Designing a small helical binder for a winged helix-turn-helix regulator

A surface that mixes oily and charged side chains poses a chemical problem: a binder must cover the hydrocarbon while giving nearby polar groups partners to replace the water they lose. The site here, on a winged helix-turn-helix transcriptional regulator from Pirellulales, is such a mixture of methionine, leucine, isoleucine and acidic residues.

Target sequence: MSEEAAGKETDLGRWEERARLLRTIAQPIRLMILESLCEGPQCVADINALIAIPQPHLSQHIAALREAKLIACHVNGSLRCYYILKPTLVRRLIRLLSAEHAERERDRAAVIREARRRRESRGPKPGSANRTGG

Starting binder, 81 residues: QSLIARVARRVSRGNPYLHFFAFRFLRRAERADIRDPEAFVRRSAREFERSVAARMVGLSRRSLRRLFRRALRLYLAERRQ

Structure prediction before any mutation:
């Protein structure tokens, strides 16, 4: 089995995992939960008081975050407390999403001209094998 | 039910995003030695405007200031009772 084939399969699996993670956190309530837990662990009662939505909906969001291995539950006596399972990852994601990014909107005509230039300069290509070479 | 939770519920009027920010703001206010309430409100609004949740739901610094000012006023009034 070639190293390229094995490496490509491993990379695809990692990208699928990353895509699933992004889909999980792309929800305001889930981001609110993660953001609050970045300040420290919170018990169930604290989360219920903090996020005023129907209990079944809140439970579904928490379950999704646990399924994605982003938060875990610790039981201390009668208290159930949640905490960030991957704090480095979550803090970096929150920081990135919180930052302002200065961006200049591209001119549409310039983008189209660039795309045409790139298509015209490509020339004939050997089939799909060149797309996976790499 | 805590005083913070009651005030946050009142000022948010059922909006869970406003409740989230009012609750967190009041929790900080409870722990703080507030000498200048308006400065505390303005500083808090700047901090929370950067929140990813605030950005996703479109809460501006001005909207947060209005929310926090109302929340702090009500909280301090009710605490005296």
């Amino acid at each position: 089995m070639s190293e390229e084939a094995a490496g490509k399969e491993t990379d695809l699996g990692r990208w699928e995992e990353r895509a699933r993670l992004l889909r999980t956190i792309a929800q305001p309530i889930r981001l609110m939960i993660l953001e609050s837990l970045c300040e420290g662990p919170q018990c169930v009662a604290d989360i219920n008081a903090l996020i005023a939505i129907p209990q079944p909906h809140l439970s579904q969001h928490i379950a999704a975050l646990r399924e994605a291995k982003l938060i875990a539950c610790h039981v201390n006596g009668s208290l159930r407390c949640y905490y960030i399972l991957k704090p480095t990852l979550v803090r970096r994601l929150i920081r990135l999403l919180s930052a302002e990014h200065a961006e200049r909107e591209r001119d549409r005509a310039a983008v189209i001209r660039e795309a045409r230039r790139r298509r015209e300069s490509r020339g004939p290509k050997p089939g799909s094998a060149n797309r996976t070479g790499g | 039910q805590s005083l913070i939770a009651r005030v946050a519920r009142r000022v948010s009027r059922g909006n869970p995003y406003l409740h989230f920010f009012a609750f967190r703001f009041l929790r900080r206010a409870e722990r703080a030695d507030i000498r200048d309430p308006e400065a505390f409100v303005r500083r808090s609004a700047r901090e929370f405007e950067r929140s990813v949740a605030a950005r996703m739901v479109g809460l501006s610094r001005r909207s947060l200031r209005r929310l926090f000012r109302r929340a702090l006023r009500l909280y301090l009034a009710e605490r005296r009772q």

All structures and outcomes below come from computer prediction, and none has been confirmed by experiment. The binder meets the target mainly through helices 2 and 4. Each step makes one or more swaps in the reference, which is the best design so far and at first the starting binder.

Step 1. In binder helix 2, F23 rests against the target's A49 and L50, while R24 touches that leucine and forms salt bridges with target E35 and E39. What happens with F23L/R24I? Prediction: the variant binds far more weakly and is dropped. It has no reliable placement on the target. Losing both a ring and a positive charge is a plausible cause, but their shares cannot be separated.

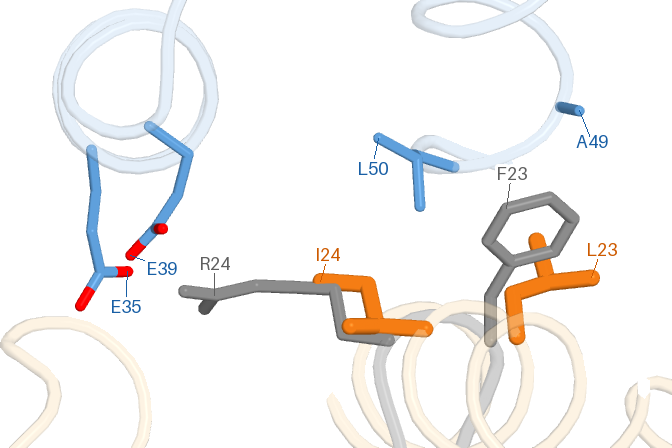
F23L/R24I near target E35, E39, A49 and L50, with old side chains in gray, new ones in orange and target residues in blue. Only one of the repeated predictions is pictured each time, with dashes for its possible hydrogen bonds; the text follows the consensus of the predictions, so the two can differ.

Step 2. Binder F20, also in helix 2, lies against target M32 and L50, a turn away from F23. How does F20E/F23V fare? Prediction: the modelled interface deteriorates sharply, and the reference stays. The docking is too uncertain to read. Glutamate would bring negative charge to an oily patch near target E35, and valine covers less than a ring, so either swap could contribute.

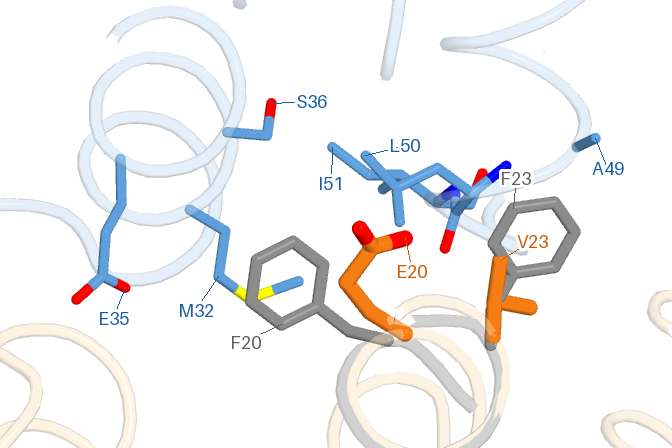
F20E/F23V, laid onto the earlier design's pose, with target M32, E35, A49 and L50.

Step 3. F23T/R24M replaces the binder's ring over target A49 and L50 and its arginine paired with target E35 and E39. What follows? Prediction: affinity is lower, so neither swap is kept. Both new residues touch target L50, but the A49 contact and this arginine's salt bridges disappear. New hydrogen bonds, from binder R27 to the backbone of target D46 and from the backbone of binder A53 to target E35, apparently do not compensate.

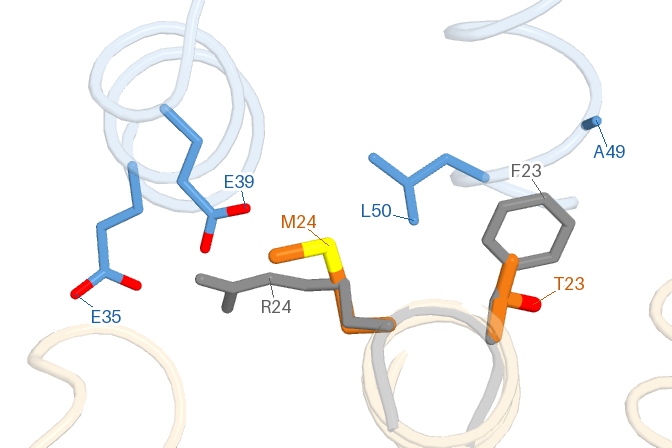
F23T/R24M with target E35, E39, A49 and L50.

Step 4. F20Q puts a flexible amide in place of the binder ring that meets target M32 and L50. How does the interface respond? Prediction: the effect is strongly negative, and F20 stays. No dependable binding arrangement emerges. This swap stands alone, so position 20 clearly matters in the model, probably because glutamine cannot supply a broad nonpolar face.

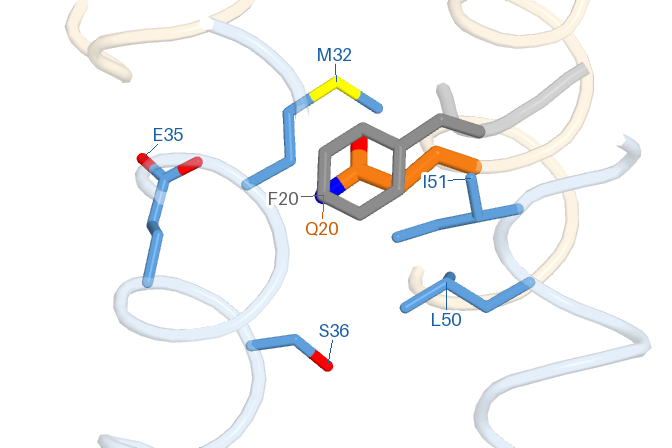
F20Q with target M32, E35, S36, L50 and I51.

Step 5. Binder P16, early in helix 2, touches I53 in a target loop. What does P16N do? Prediction: the binder holds more weakly, and the swap is discarded. Asparagine contacts target A52 and hydrogen-bonds to its backbone, but leaves target I53. Elsewhere, binder R27 gains a bond to target Q42, while binder Y17, S51 and A53 lose contacts with target P28, E35 and M32, respectively. A polar group may be a poor trade for hydrocarbon beside this loop.

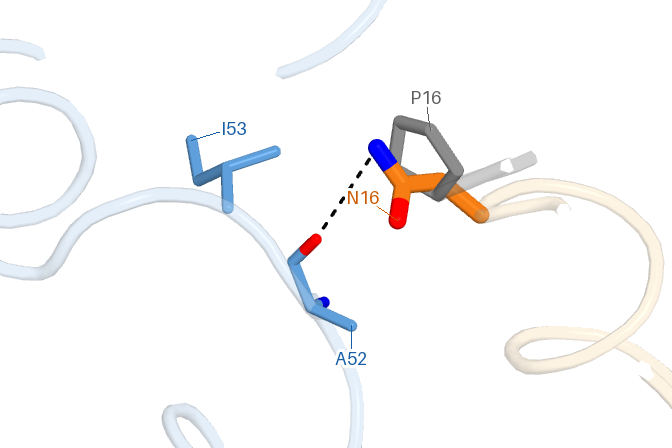
P16N with target A52 and I53.

Step 6. Binder S51, in the loop between helices 3 and 4, hydrogen-bonds to target E35. What comes of S51Y? Prediction: the modelled interface deteriorates, so serine remains. Tyrosine keeps the bond and also leans against E35. However, binder R28 loses its salt bridge to target E39, and binder V52 and R55 no longer nestle against target L31 and S98, respectively. The bulky ring may push its surroundings out of position.

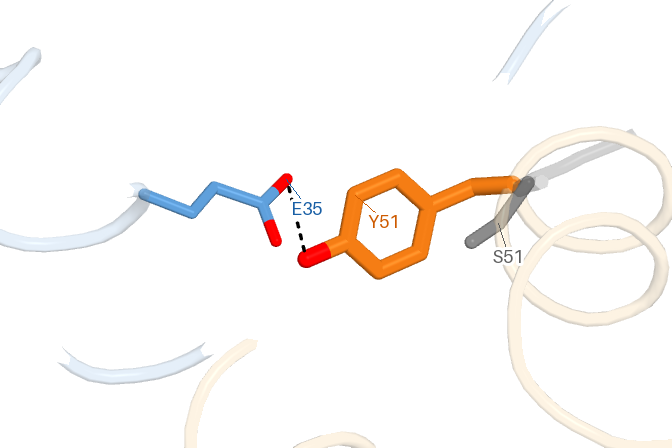
S51Y beside target E35, with the old binder laid onto the new pose.

Step 7. Binder F20 and F23 together cover target M32, A49 and L50. How does F20L/F23Y compare? Prediction: affinity is much lower, and the reference is unchanged. The variant has no trustworthy position on the target. Given step 4, the missing ring at position 20 is the likelier cause, although the tyrosine is not tested separately.

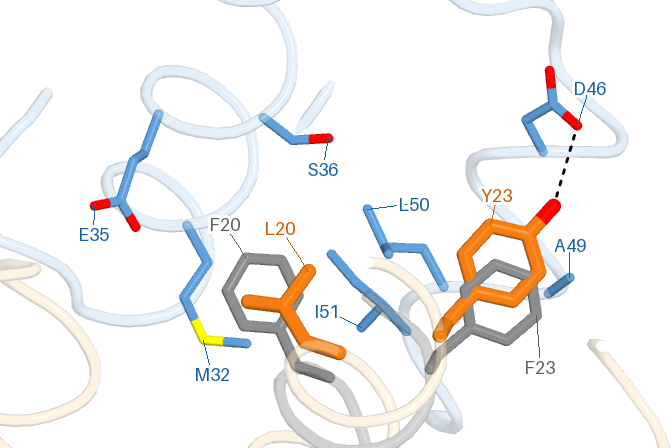
F20L/F23Y with target M32, E35, D46, A49 and L50.

Step 8. F20Y adds a hydroxyl to the binder ring lying against target M32 and L50. What is the effect? Prediction: the variant binds more tightly and becomes the reference. Tyrosine preserves both nonpolar contacts and adds hydrogen bonds to target E35 and the backbone of M32. It seems to suit this mixed surface by covering the oily part while finding polar partners at the edge.

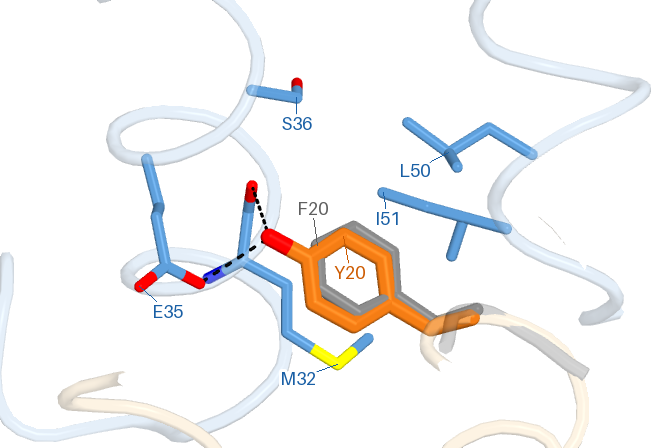
F20Y with target M32, E35, S36, L50 and I51.

Step 9. Binder R50, in helix 3, bonds through its backbone to target S98. Binder R55, in helix 4, touches S98, bonds to its backbone and forms a salt bridge with target E100. Where does R50S/R55N lead? Prediction: affinity is about the same, and the swaps are not adopted. Serine retains the backbone bond, while asparagine only grazes target L97 and S98. The E100 salt bridge thus appears dispensable here.

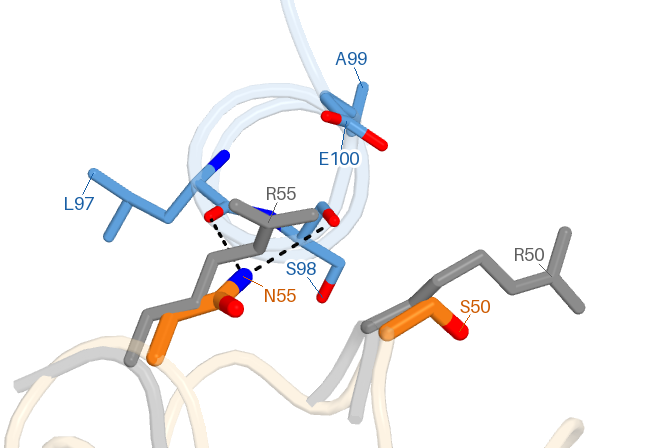
R50S/R55N with target L97, S98, A99 and E100.

Step 10. Binder P16 touches target I53, and binder F23 covers target A49 and L50. What happens with P16L/F23Y? Prediction: the modelled interface improves, and both swaps join F20Y in the reference. Leucine spreads across target I51, A52 and I53, while tyrosine keeps the old ring's contacts. Binder R24 now touches target S36, and binder R27 pairs with target D46. Binder Y17, S51 and A53 lose the same contacts as in step 5, so those losses alone cannot explain either result. Wider nonpolar coverage may help, though neither swap can be credited individually.

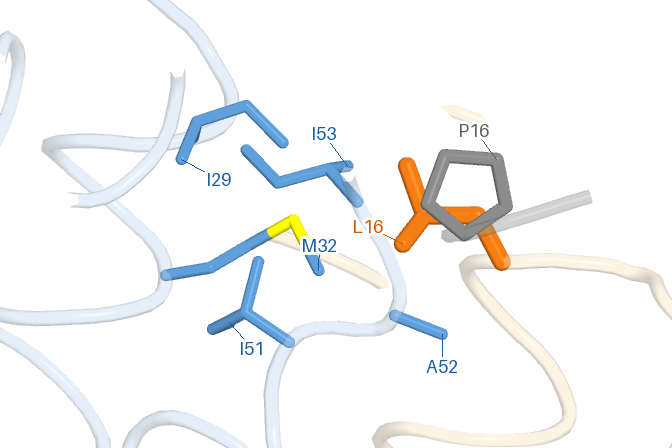
P16L with target I29, M32, I51, A52 and I53.

Step 11. Binder R27, in helix 2, forms a salt bridge with target D46, and binder R55 engages target S98 and E100. How does R27Y/R55H fare? Prediction: the effect is large and negative, and both arginines stay. Tyrosine finds no lasting partner, and histidine merely brushes target S98. Binder Y20 settles against target E35, but binder R24, R50 and V52 lose contacts with target S36, S98 and L31, respectively. Since R55 is replaceable in step 9, suspicion falls on the lost D46 pairing, although histidine could be disruptive itself.

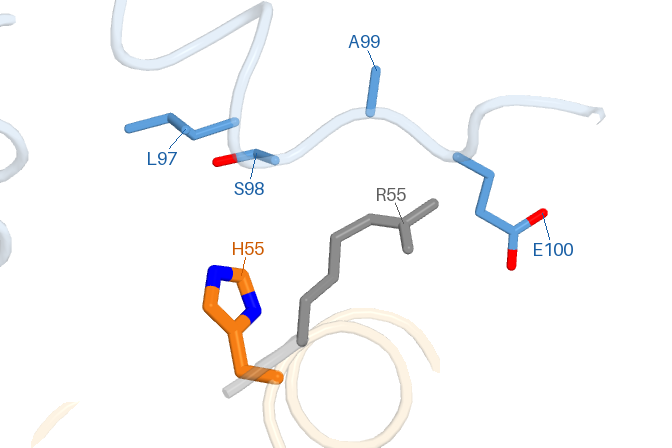
R55H with target L97, S98, A99 and E100.

Step 12. Binder Y20 lies against target M32, L50 and I51 and bonds to E35 and the M32 backbone. Binder A53, in helix 4, only skims target M32 and E35. What does Y20Q/A53K do? Prediction: the variant binds far more weakly and is set aside. Its placement is unreliable, as with glutamine in step 4. Losing the ring could account for this, which leaves the lysine's effect unknown.

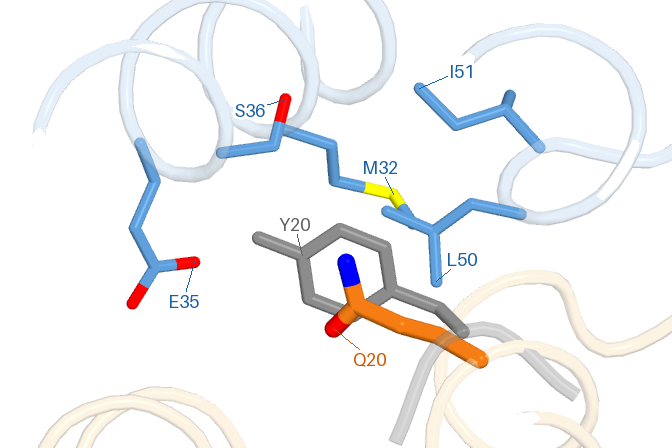
Y20Q with target M32, E35, S36, L50 and I51.

Step 13. Binder H19, in helix 2, touches target A52 and bonds to the backbone of target A49, while binder A53 lightly contacts target M32 and E35. What follows from H19N/A53I? Prediction: affinity is higher, and both swaps enter the reference. Asparagine bonds to the backbones of target A49 and L50, and isoleucine fits against target L31 and M32. Binder L16 now reaches target M32, binder R24 shifts its close contact from target S36 to E35, and binder S51 regains its E35 bond, though binder V52 leaves target L31. The extra hydrogen bonding, the fuller nonpolar fit or both could be responsible.

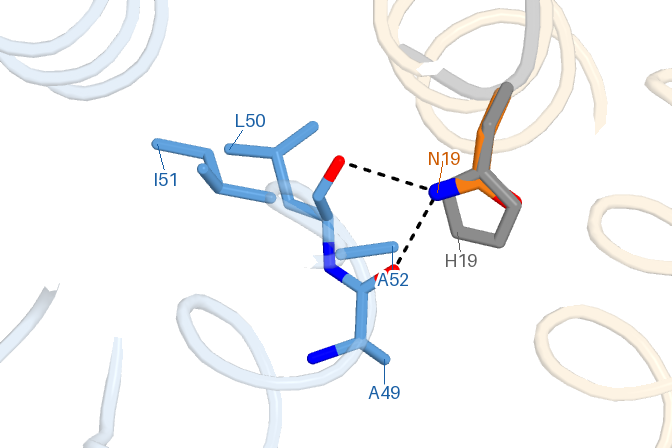
H19N with target A49, L50, I51 and A52.

Step 14. Binder R9, in helix 1, makes glancing contact with target A52. How does R9Q compare? Prediction: the modelled interface is essentially unchanged, and R9 is retained. Glutamine has no persistent target contact, which suggests that this peripheral position contributes little.

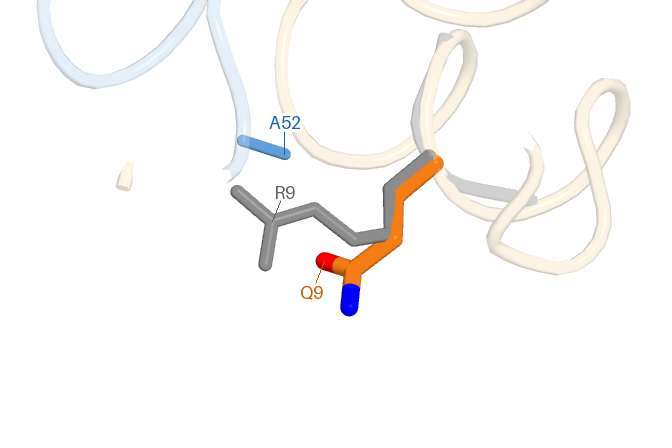
R9Q near target A52.

Step 15. Binder L16 touches target M32, I51, A52 and I53, and the backbone of binder R50 bonds to target S98. What comes of L16K/R50M? Prediction: the effect is negative, so the reference holds. Lysine gives up leucine's contacts and touches target I29 instead, while binder N19 picks up target A52. Methionine preserves the backbone bond, so the charged residue at the nonpolar patch is the more likely cause.

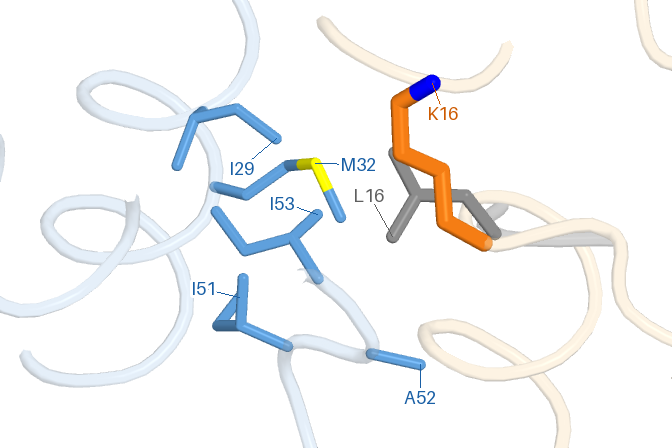
L16K with target I29, M32, I51, A52 and I53.

Step 16. R50L changes only the binder residue whose backbone bonds to target S98. How does the design respond? Prediction: affinity hardly moves, and the swap is not carried forward. The bond persists, as it does with serine and methionine. This side chain seems to matter little, supporting lysine as the problem in step 15.

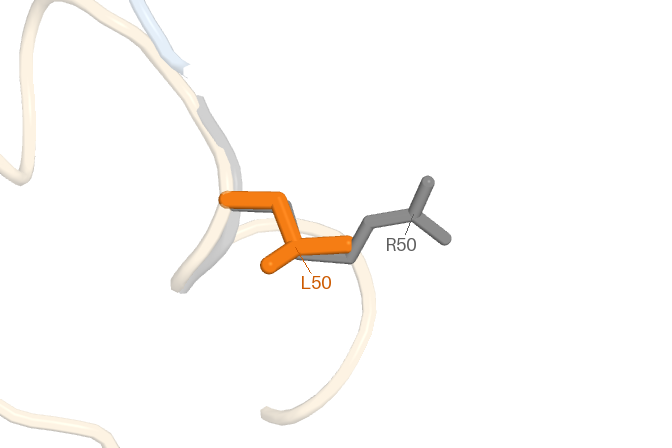
R50L, with no target residue close enough to be drawn.

Step 17. Binder F48, in helix 3, just brushes target E39. What is the effect of F48Q? Prediction: the variant binds about as tightly, and F48 stays. Glutamine makes no regular target contact, and binder R24 no longer lies snugly against target E35. Unlike the ring at position 20, this one appears to add little to the interface.

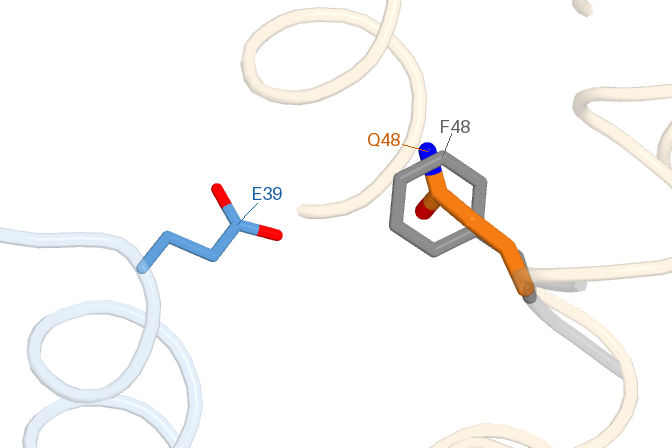
F48Q near target E39.

The best design overall is the reference from step 13, carrying P16L/H19N/F20Y/F23Y/A53I. It is predicted to bind far more tightly than the starting binder, with a confidently modelled interface.

Final binder: QSLIARVARRVSRGNLYLNYFAYRFLRRAERADIRDPEAFVRRSAREFERSVIARMVGLSRRSLRRLFRRALRLYLAERRQ

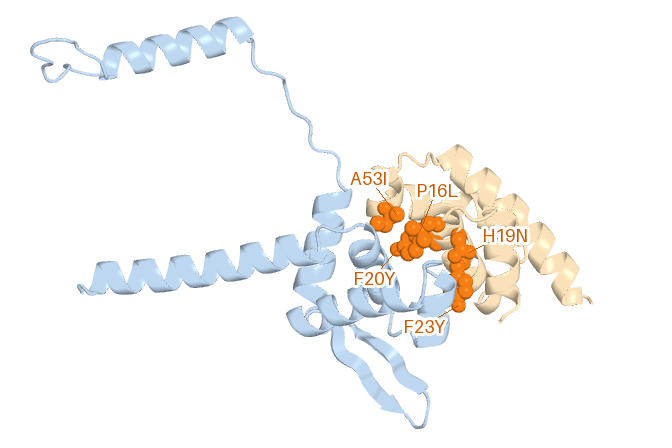
The final complex, with the target in pale blue, the binder in pale orange and side chains that differ from the start as orange spheres.

For this target, the predictions favor a nonpolar center with polar partners around it. The clearest preference is for an aromatic ring at binder position 20, ideally tyrosine, covering target M32 and L50 and bonding to E35. Favored designs also have leucine at 16 against the target's I51–I53 loop, isoleucine at 53 against target L31 and M32, asparagine at 19 bonding to the target backbone, and a ring at 23 over target A49 and L50, where the final tyrosine also bonds to D46. These four are supported by paired swaps. Binder V52 and M56, never varied, extend the contact to target L97, P28 and L31.

Around that center, the predictions favor keeping binder R24, R27 and R28 opposite target E35, E39 and D46, though none is tested alone, and a small serine at 51. Binder positions 9, 48 and 50 tolerate the single swaps tried, and 55 accepts asparagine alongside R50S. They disfavor losing the ring at 20, placing polar or charged side chains at 16, adding bulk at 51, and shrinking 23 while removing the charge at 24.